The binder covers a surface built mainly from the strands of its target, a CheW-like domain-containing protein from Spirochaetota. Valine and isoleucine side chains form a hydrophobic patch there, bordered by arginine, lysine and aspartate. All structures and binding effects described here are inferred by computation, and none is measured.

Target sequence: MANAGGLNKKAKVENDDLLKLVTFQLGEELYGVEIMDVDQIVRVQDVRPIPNAPYYVEGIFNLRSEIIPVISLHKRFHIKKASLDEGDEFLGGFIIIKVENNKIGIIIDRVARVVDVKKEEIQPPPQMIAGIGAEYINGVARRDPGYLIILDIHRLFNPKELQKITNL

Starting minibinder, 71 residues: GSFPEFLDKDGIKKFIDENADSVEVFLYENTKNVFINVIRDGEVIAVAVVSKEEFEEIGLDPDKVPIRWKN

The two are predicted to dock like this:
Amino acid sequence: MANAGGLNKKAKVENDDLLKLVTFQLGEELYGVEIMDVDQIVRVQDVRPIPNAPYYVEGIFNLRSEIIPVISLHKRFHIKKASLDEGDEFLGGFIIIKVENNKIGIIIDRVARVVDVKKEEIQPPPQMIAGIGAEYINGVARRDPGYLIILDIHRLFNPKELQKITNL
Amino acid sequence: GSFPEFLDKDGIKKFIDENADSVEVFLYENTKNVFINVIRDGEVIAVAVVSKEEFEEIGLDPDKVPIRWKN
């Protein structure tokens, strides 16, 4: 929004002190990934298992002519799936993230909301939270109740992991 | 439960018109998708993720349900 002082002097100010997150449930905890890393969210779909894939790779599915691997962080980190009320079982799905030049689907128990989090409110993770080591976590933010666990998708899917997932 | 519903594109306008006090819309030039929080009584009751083209097709009416642009 342009302001006084003329347009030739005004640089657009982006609100860089906010981190914008898509949040979702895995098990009993709330997680987030940066909105800019999210391609889309889709409802649960059948996946085609792939022989010799890592145990946390559920398989692949076709999304508009793209073949996308589907990953279970539940299996990767020993997270029990959330208990869902009757009628809520279709709230699960895949959040499709972009890492490097790859798209990866992560199984989620349900989507929550998109939030703005002030970067100053993000705390370092403890050594372990929800069974997940700190190296996979950008930070945690307080929520009422509990915490929002901000995943570091680039550490989760470093080049070595991407090769395992995408060279199926 | 304590989590919002995830809406399919085909029902978004109807759901918003019938249930929402307002919506928050996250629209960015450098992304393909638009993210929507549907708000009632200060709570997010539903979310949606649609392409920019789908968002235009939905045709949200700000006179019916206020839109807060979150960019």
């Amino acid at each position: 929004m342009a302001n006084a002082g003329g347009l030739n002097k005004k640089a657009k100010v982006e609100n860089d002190d906010l981190l914008k997150l898509v949040t979702f449930q895995l098990g009993e905890e709330l997680y987030g990934v940066e909105i800019m890393d999210v391609d889309q969210i889709v409802r649960v779909q059948d996946v085609r298992p792939i022989p010799n894939a890592p145990y946390y790779v559920e398989g692949i599915f076709n999304l508009r002519s793209e073949i996308i691997p589907v990953i279970s962080l539940h299996k990767r980190f020993h997270i029990k799936k959330a208990s869902l009320d009757e009628g809520d079982e279709f709230l699960g799905g895949f959040i499709i993230i972009k890492v490097e030049n790859n798209k990866i689907g992560i199984i989620i128990d349900r989507v929550a909301r998109v939030v703005d989090v002030k970067k100053e409110e993000i705390q370092p993770p403890p050594q372990m939270i929800a069974g997940i080591g700190a190296e996979y976590i950008n930070g945690v933010a307080r929520r009422d109740p509990g915490y929002l666990i901000i995943l570091d998708i680039h550490r989760l899917f470093n080049p070595k992991e991407l090769q395992k997932i995408t060279n199926l | 439960g304590s989590f919002p519903e995830f809406l399919d594109k085909d029902g978004i306008k109807k759901f918003i018109d019938e249930n929402a006090d307002s919506v928050e819309v996250f629209l960015y030039e450098n992304t393909k998708n638009v993210f929507i929080n549907v708000i009632r009584d200060g709570e997010v009751i539903a979310v949606a993720v649609v392409s920019k083209e789908e968002f235009e097709e939905i045709g949200l009416d700000p006179d019916k349900v206020p839109i807060r642009w979150k960019n």

Each mutant is made from, and compared with, the best design so far, called the incumbent. Residues belong to the binder unless identified as the target's.

## Mutant 1: Asn37Gln

Asn37Gln has essentially no predicted effect on binding, so the starting design remains the incumbent. Asn37, in strand 3, lies against target Val114 and hydrogen-bonds to its backbone. Glutamine offers the same amide on a longer side chain and preserves both interactions.

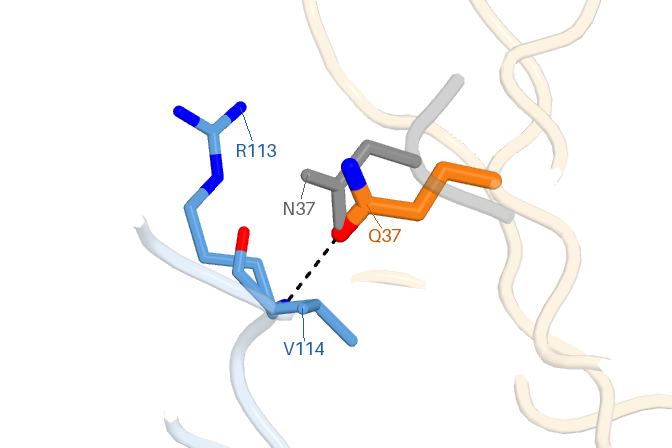
Asn37Gln beside target Arg113 and Val114, with the old side chain gray, the new one orange and target residues blue. Throughout, dashed lines are the polar contacts of just the one model drawn; a bond that most other predictions lack is treated as absent in the text.

## Mutant 2: Gly1Asp+Phe35Asp

The Gly1Asp+Phe35Asp mutant is predicted to bind less tightly and is set aside. Gly1 only grazes target Asp85, whereas Phe35, in strand 3, sits among target Val22, Ile35, Val38 and Val114. The mutant cannot be placed reliably. Burying a carboxylate in this patch is the likelier cause, although neither replacement is isolated.

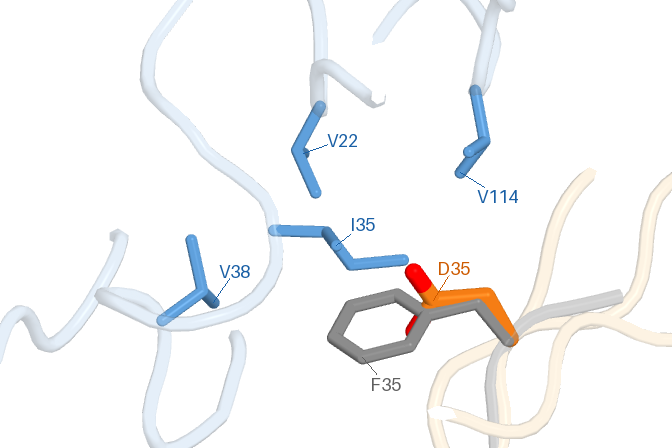
Phe35Asp, overlaid on the earlier pose, with target Val22, Ile35, Val38 and Val114.

## Mutant 3: Phe3Ser+Val44Leu

With Phe3Ser+Val44Leu, the binder is expected to hold the target less firmly, and the incumbent stays. Loop residue Phe3 contacts target Gln25, Leu30, Arg110 and Ala112, while Val44, in strand 4, meets target Arg113. Serine removes nonpolar surface and leucine adds bulk, but no dependable pose emerges to show which matters.

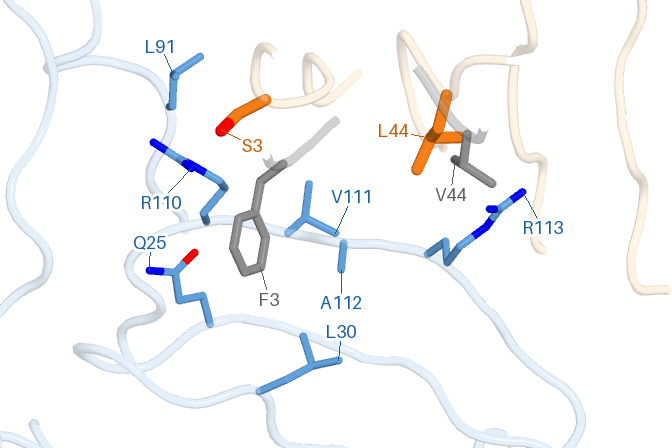
Phe3Ser+Val44Leu with target residues including Gln25, Leu30, Arg110, Ala112 and Arg113.

## Mutant 4: Asn37Met+Val44Tyr

Under Asn37Met+Val44Tyr, the modelled interface weakens, and neither replacement is kept. The binding geometry becomes uncertain. Methionine cannot reproduce the amide's hydrogen bond to target Val114, and tyrosine may crowd target Arg113, so either could be responsible.

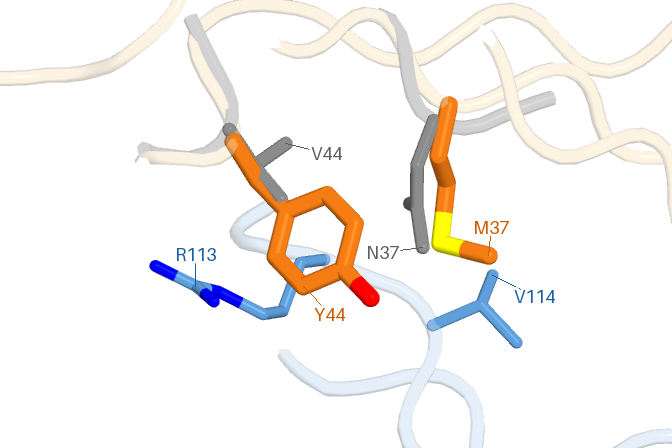
Asn37Met+Val44Tyr, overlaid on the earlier pose, with target Arg113 and Val114.

## Mutant 5: Phe3Pro

The computed effect of Phe3Pro is favorable, and this mutant becomes the incumbent. Of phenylalanine's partners, proline retains only target Arg110, and the binder shifts. Pro4 reaches target Val111, Phe26 trades target Ile35 for target Val115, and Glu24 forms a salt bridge with target Arg113 as Asp8 loses one with target Arg43. The benefit may come from this repositioning or from a stiffer loop.

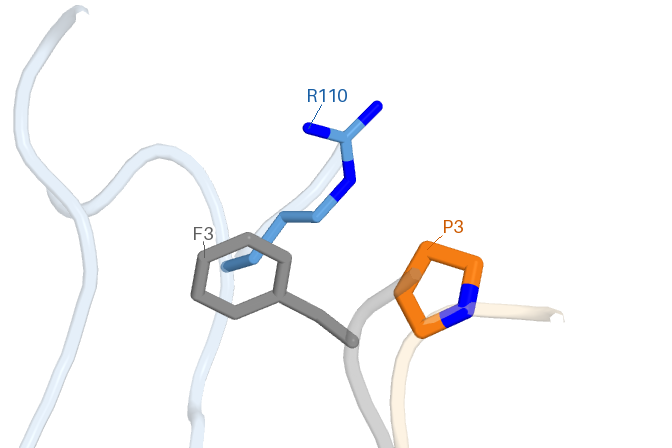
Phe3Pro beside target Arg110, with the old binder overlaid on the new pose.

## Mutant 6: Glu5Met

The Glu5Met mutant is predicted to bind more tightly and takes over as incumbent. In strand 1, Glu5 lightly touches target Arg43 and Val111, and Met5 is similarly peripheral, near target Leu91 and Val111. Pro4 loses its contact with target Val111. An uncharged side chain may suit these nonpolar neighbors, but the contacts do not explain the gain.

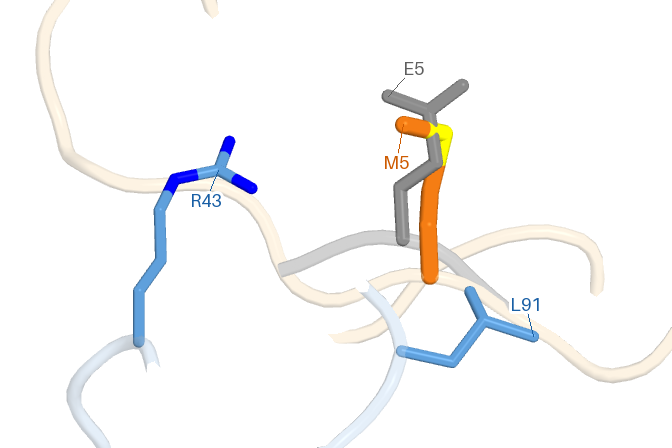
Glu5Met with target Arg43 and Leu91.

## Mutant 7: Val47Met+Asp63Leu

With Val47Met+Asp63Leu, the modelled hold on the target is far looser, and the pair is discarded. Val47, in strand 4, rests on target Val111, while loop residue Asp63 has no stable target contact. No reliable complex results. Methionine may be too long for the site, though losing the aspartate could also disturb the binder itself.

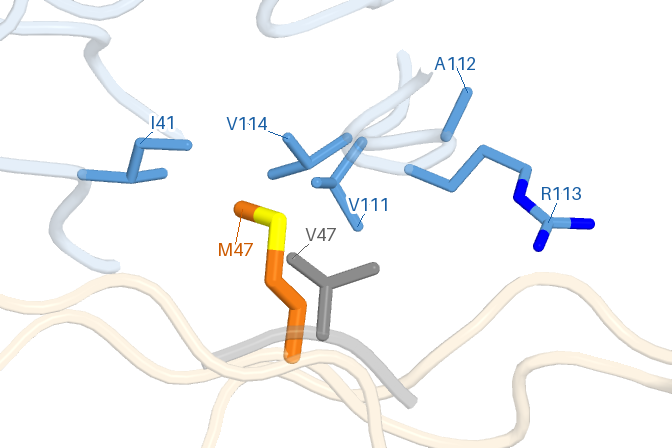
Val47Met with target Ile41 and Val111 through Val114.

## Mutant 8: Lys70Met

Under Lys70Met, the interface is predicted to weaken, so lysine stays. Either side chain at this loop position only brushes target Asp116. Elsewhere, backbone hydrogen bonds from Leu27 to target Lys12 and from Asn71 to target Lys20 disappear, suggesting an indirect cost.

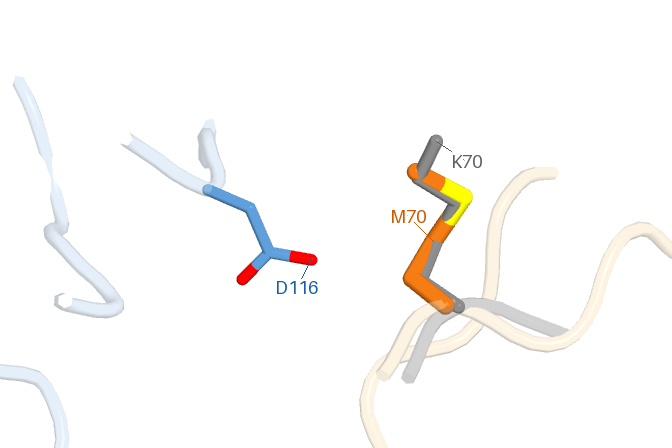
Lys70Met beside target Asp116.

## Mutant 9: Val23Ile+Asn37Gln

The predicted effect of Val23Ile+Asn37Gln is strongly unfavorable, and the incumbent stands. Val23, in strand 2, makes no consistent target contact, while Asn37 still bonds to the backbone of target Val114. The mutant has no well-defined placement. Isoleucine could disturb the binder's own packing, or glutamine could fit the shifted pose poorly.

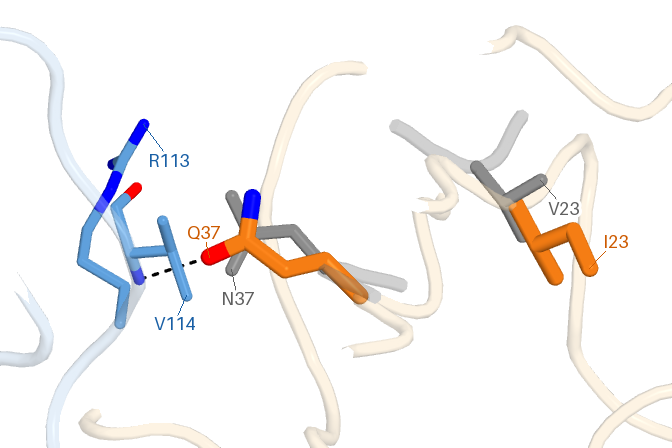
Val23Ile+Asn37Gln with target Arg113 and Val114.

## Mutant 10: Asn33Arg+Val44Ala

The Asn33Arg+Val44Ala mutant is computed to bind far more tightly, and both replacements are carried forward. Asn33, in strand 3, hydrogen-bonds to the backbone of target Val38 and Asp39. Arginine keeps the bond to target Asp39, lies along that residue and adds a salt bridge to it.

Ala44 still contacts target Arg113, which gains a backbone hydrogen bond with Gly42, and Pro4 regains target Val111. Charge pairing and a closer approach allowed by alanine are both plausible contributors, and their shares cannot be separated.

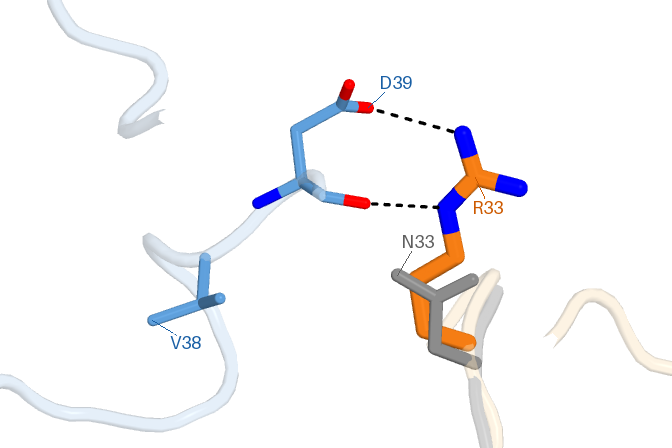
Asn33Arg with target Val38 and Asp39.

## Mutant 11: Val49Phe

With Val49Phe, the binder is predicted to grip the target much less firmly, and valine is retained. Val49, in strand 4, fits against target Ile41, which phenylalanine scarcely contacts. The binder moves, gaining some contacts but separating Pro4, Phe26 and Leu27 from target Val111, Val115 and Leu7, respectively. The ring appears too large for this site.

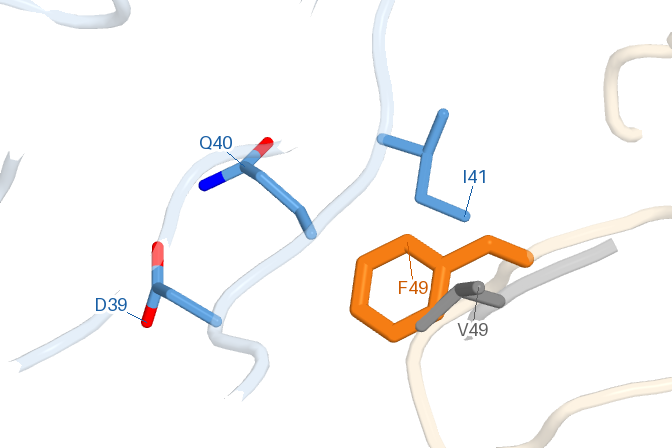
Val49Phe with target Asp39, Gln40 and Ile41.

## Mutant 12: Phe26Glu+Val49Phe

Under Phe26Glu+Val49Phe, the computed interface becomes far weaker, and the pair is dropped. Phe26, in strand 2, lies against target Lys20, Val114 and Val115, a largely nonpolar setting for a glutamate. No trustworthy pose remains, but because Val49Phe is damaging alone, this mutant cannot establish the cost of Phe26Glu.

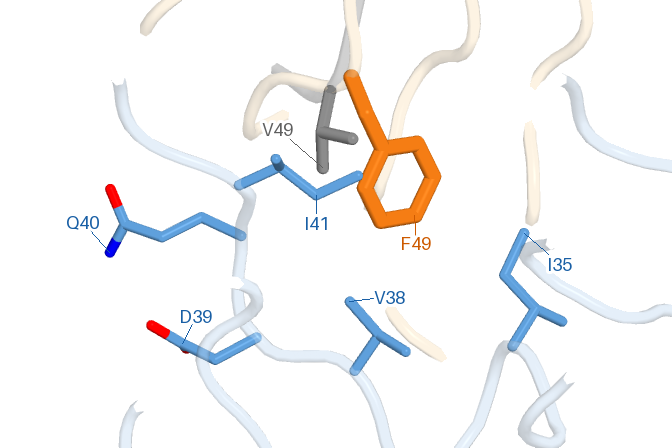
Val49Phe with target Ile35 and Val38 through Ile41.

## Mutant 13: Met5Val+Val49Phe

Met5Val+Val49Phe has a strongly unfavorable predicted effect and is not kept. Position 5 stays peripheral, while Phe49 settles on target Asp39 and Gln40 instead of target Ile41. The binder shifts, with Pro4 losing target Val111 and Leu27 losing target Lys10 and Ala11. Bulk at position 49 is again the probable cause.

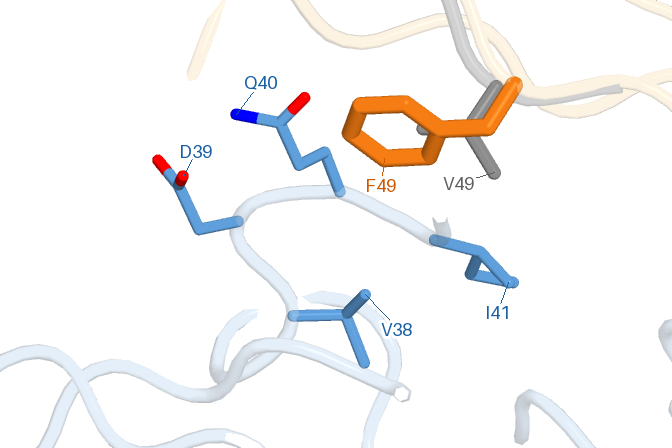
Val49Phe with target Val38, Asp39, Gln40 and Ile41.

## Mutant 14: Met5Val

The Met5Val mutant is expected to bind about as tightly as the incumbent, which keeps its place. Valine skims target Leu91 and Val111 as methionine does, although Tyr28 loses a hydrogen bond to target Lys20. This tolerance supports attributing the preceding loss to Val49Phe.

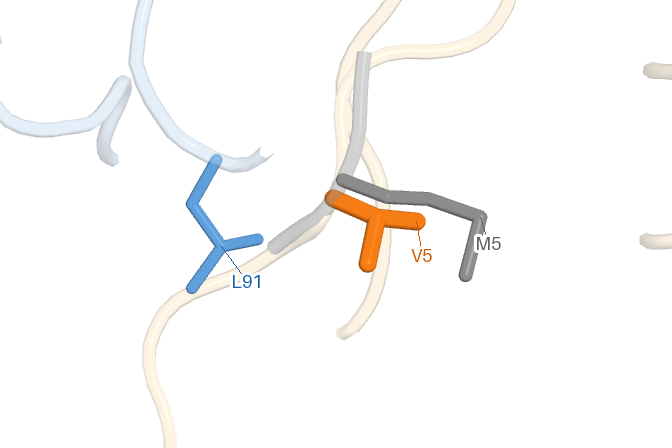
Met5Val beside target Leu91.

## Mutant 15: Asn37Gln

With Asn37Gln, the current binder holds the target far less firmly in the model, so asparagine stays. Asn37 contacts target Val114 and bonds to its backbone, whereas the glutamine mutant cannot be positioned with confidence. The starting design tolerates the same replacement, suggesting that the present pose leaves less room for an extra methylene.

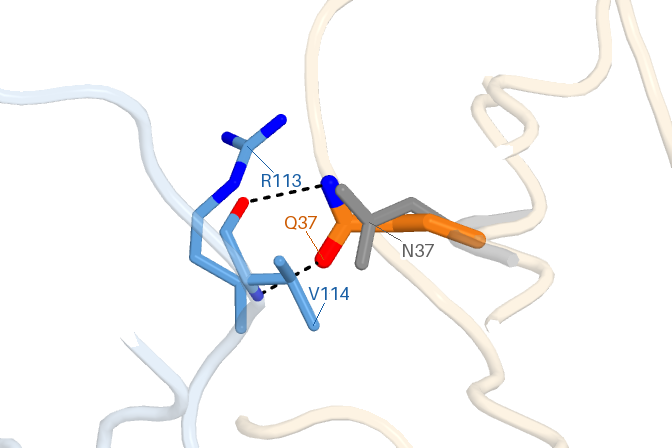
Asn37Gln with target Arg113 and Val114.

## Mutant 16: Thr31Asp

Under Thr31Asp, the interface is expected to weaken, and the incumbent is unchanged. Loop residue Thr31 leans on target Met36, but aspartate finds no lasting partner. Leu27 also loses target Leu7, Lys10 and Ala11. A carboxylate probably suits the methionine surface less well than threonine, with its methyl group.

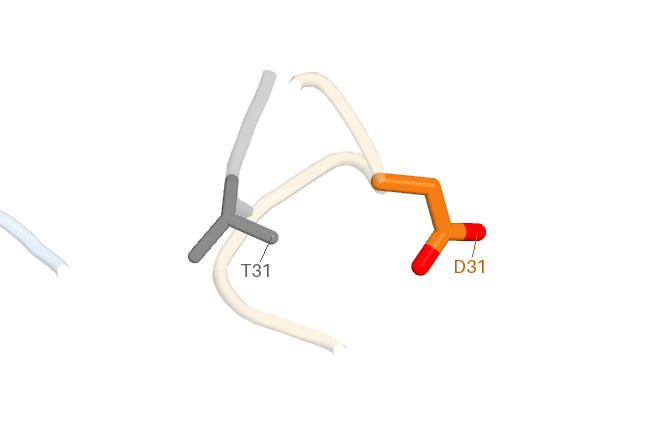
Thr31Asp, with the old binder overlaid on the new pose and no target residue close enough to draw.

## Mutant 17: Lys70Met

The computed effect of Lys70Met on this incumbent is about neutral, and the replacement is not adopted. Lys70 now forms a salt bridge with target Asp116, which methionine only grazes. The bridge therefore seems dispensable, and the earlier penalty for this replacement probably depends on its surroundings.

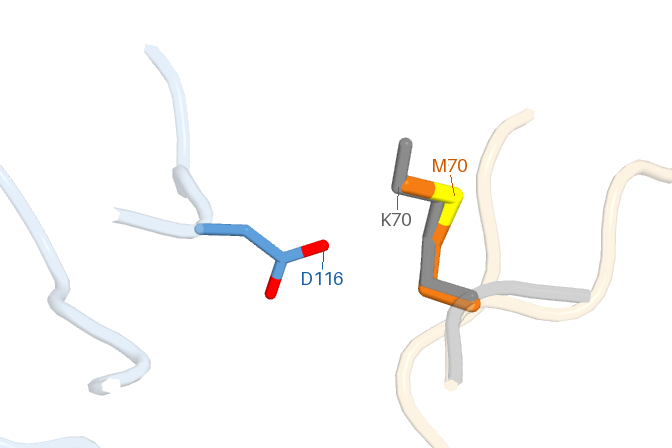
Lys70Met beside target Asp116.

## Mutant 18: Phe26Glu

The Phe26Glu mutant is predicted to bind far less tightly and is set aside. Without the ring that covers target Lys20, Val114 and Val115, no reliable pose is found. Any attraction between glutamate and the lysine apparently cannot offset lost packing and a charge beside two valines.

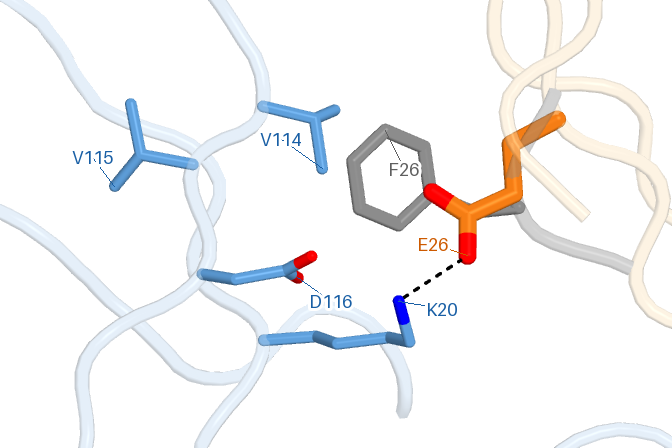
Phe26Glu with target Lys20, Val114, Val115 and Asp116.

## What the predictions favor

The best design is mutant 10, which carries Phe3Pro+Glu5Met+Asn33Arg+Val44Ala. Its interface is confidently modelled, and its predicted binding is far better than that of the starting design.

Final sequence: GSPPMFLDKDGIKKFIDENADSVEVFLYENTKRVFINVIRDGEAIAVAVVSKEEFEEIGLDPDKVPIRWKN

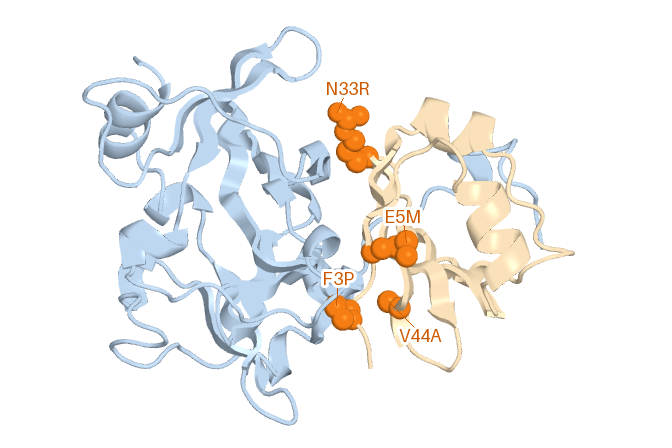
The final complex, with the target pale blue, the binder pale orange and side chains that differ from the start as orange spheres.

The predictions favor a hydrophobic center, with aromatic Phe26 and Phe35 covering the patch around target Val114, and compact Val47 and Val49 meeting target Val111 and Ile41. Short, polar Asn37 bonds to the backbone of target Val114.

Around this center, they favor Arg33 at target Asp39 together with small Ala44 at target Arg113, proline at position 3, methionine or valine at position 5, and threonine at position 31 against target Met36. The salt bridge from Lys70 appears optional.

They disfavor acidic residues at positions 26, 31 and probably 35, phenylalanine at 49, and lengthening Asn37 in the final design. Larger side chains at 44 and 47 are also suspect, although that evidence comes only from double mutants.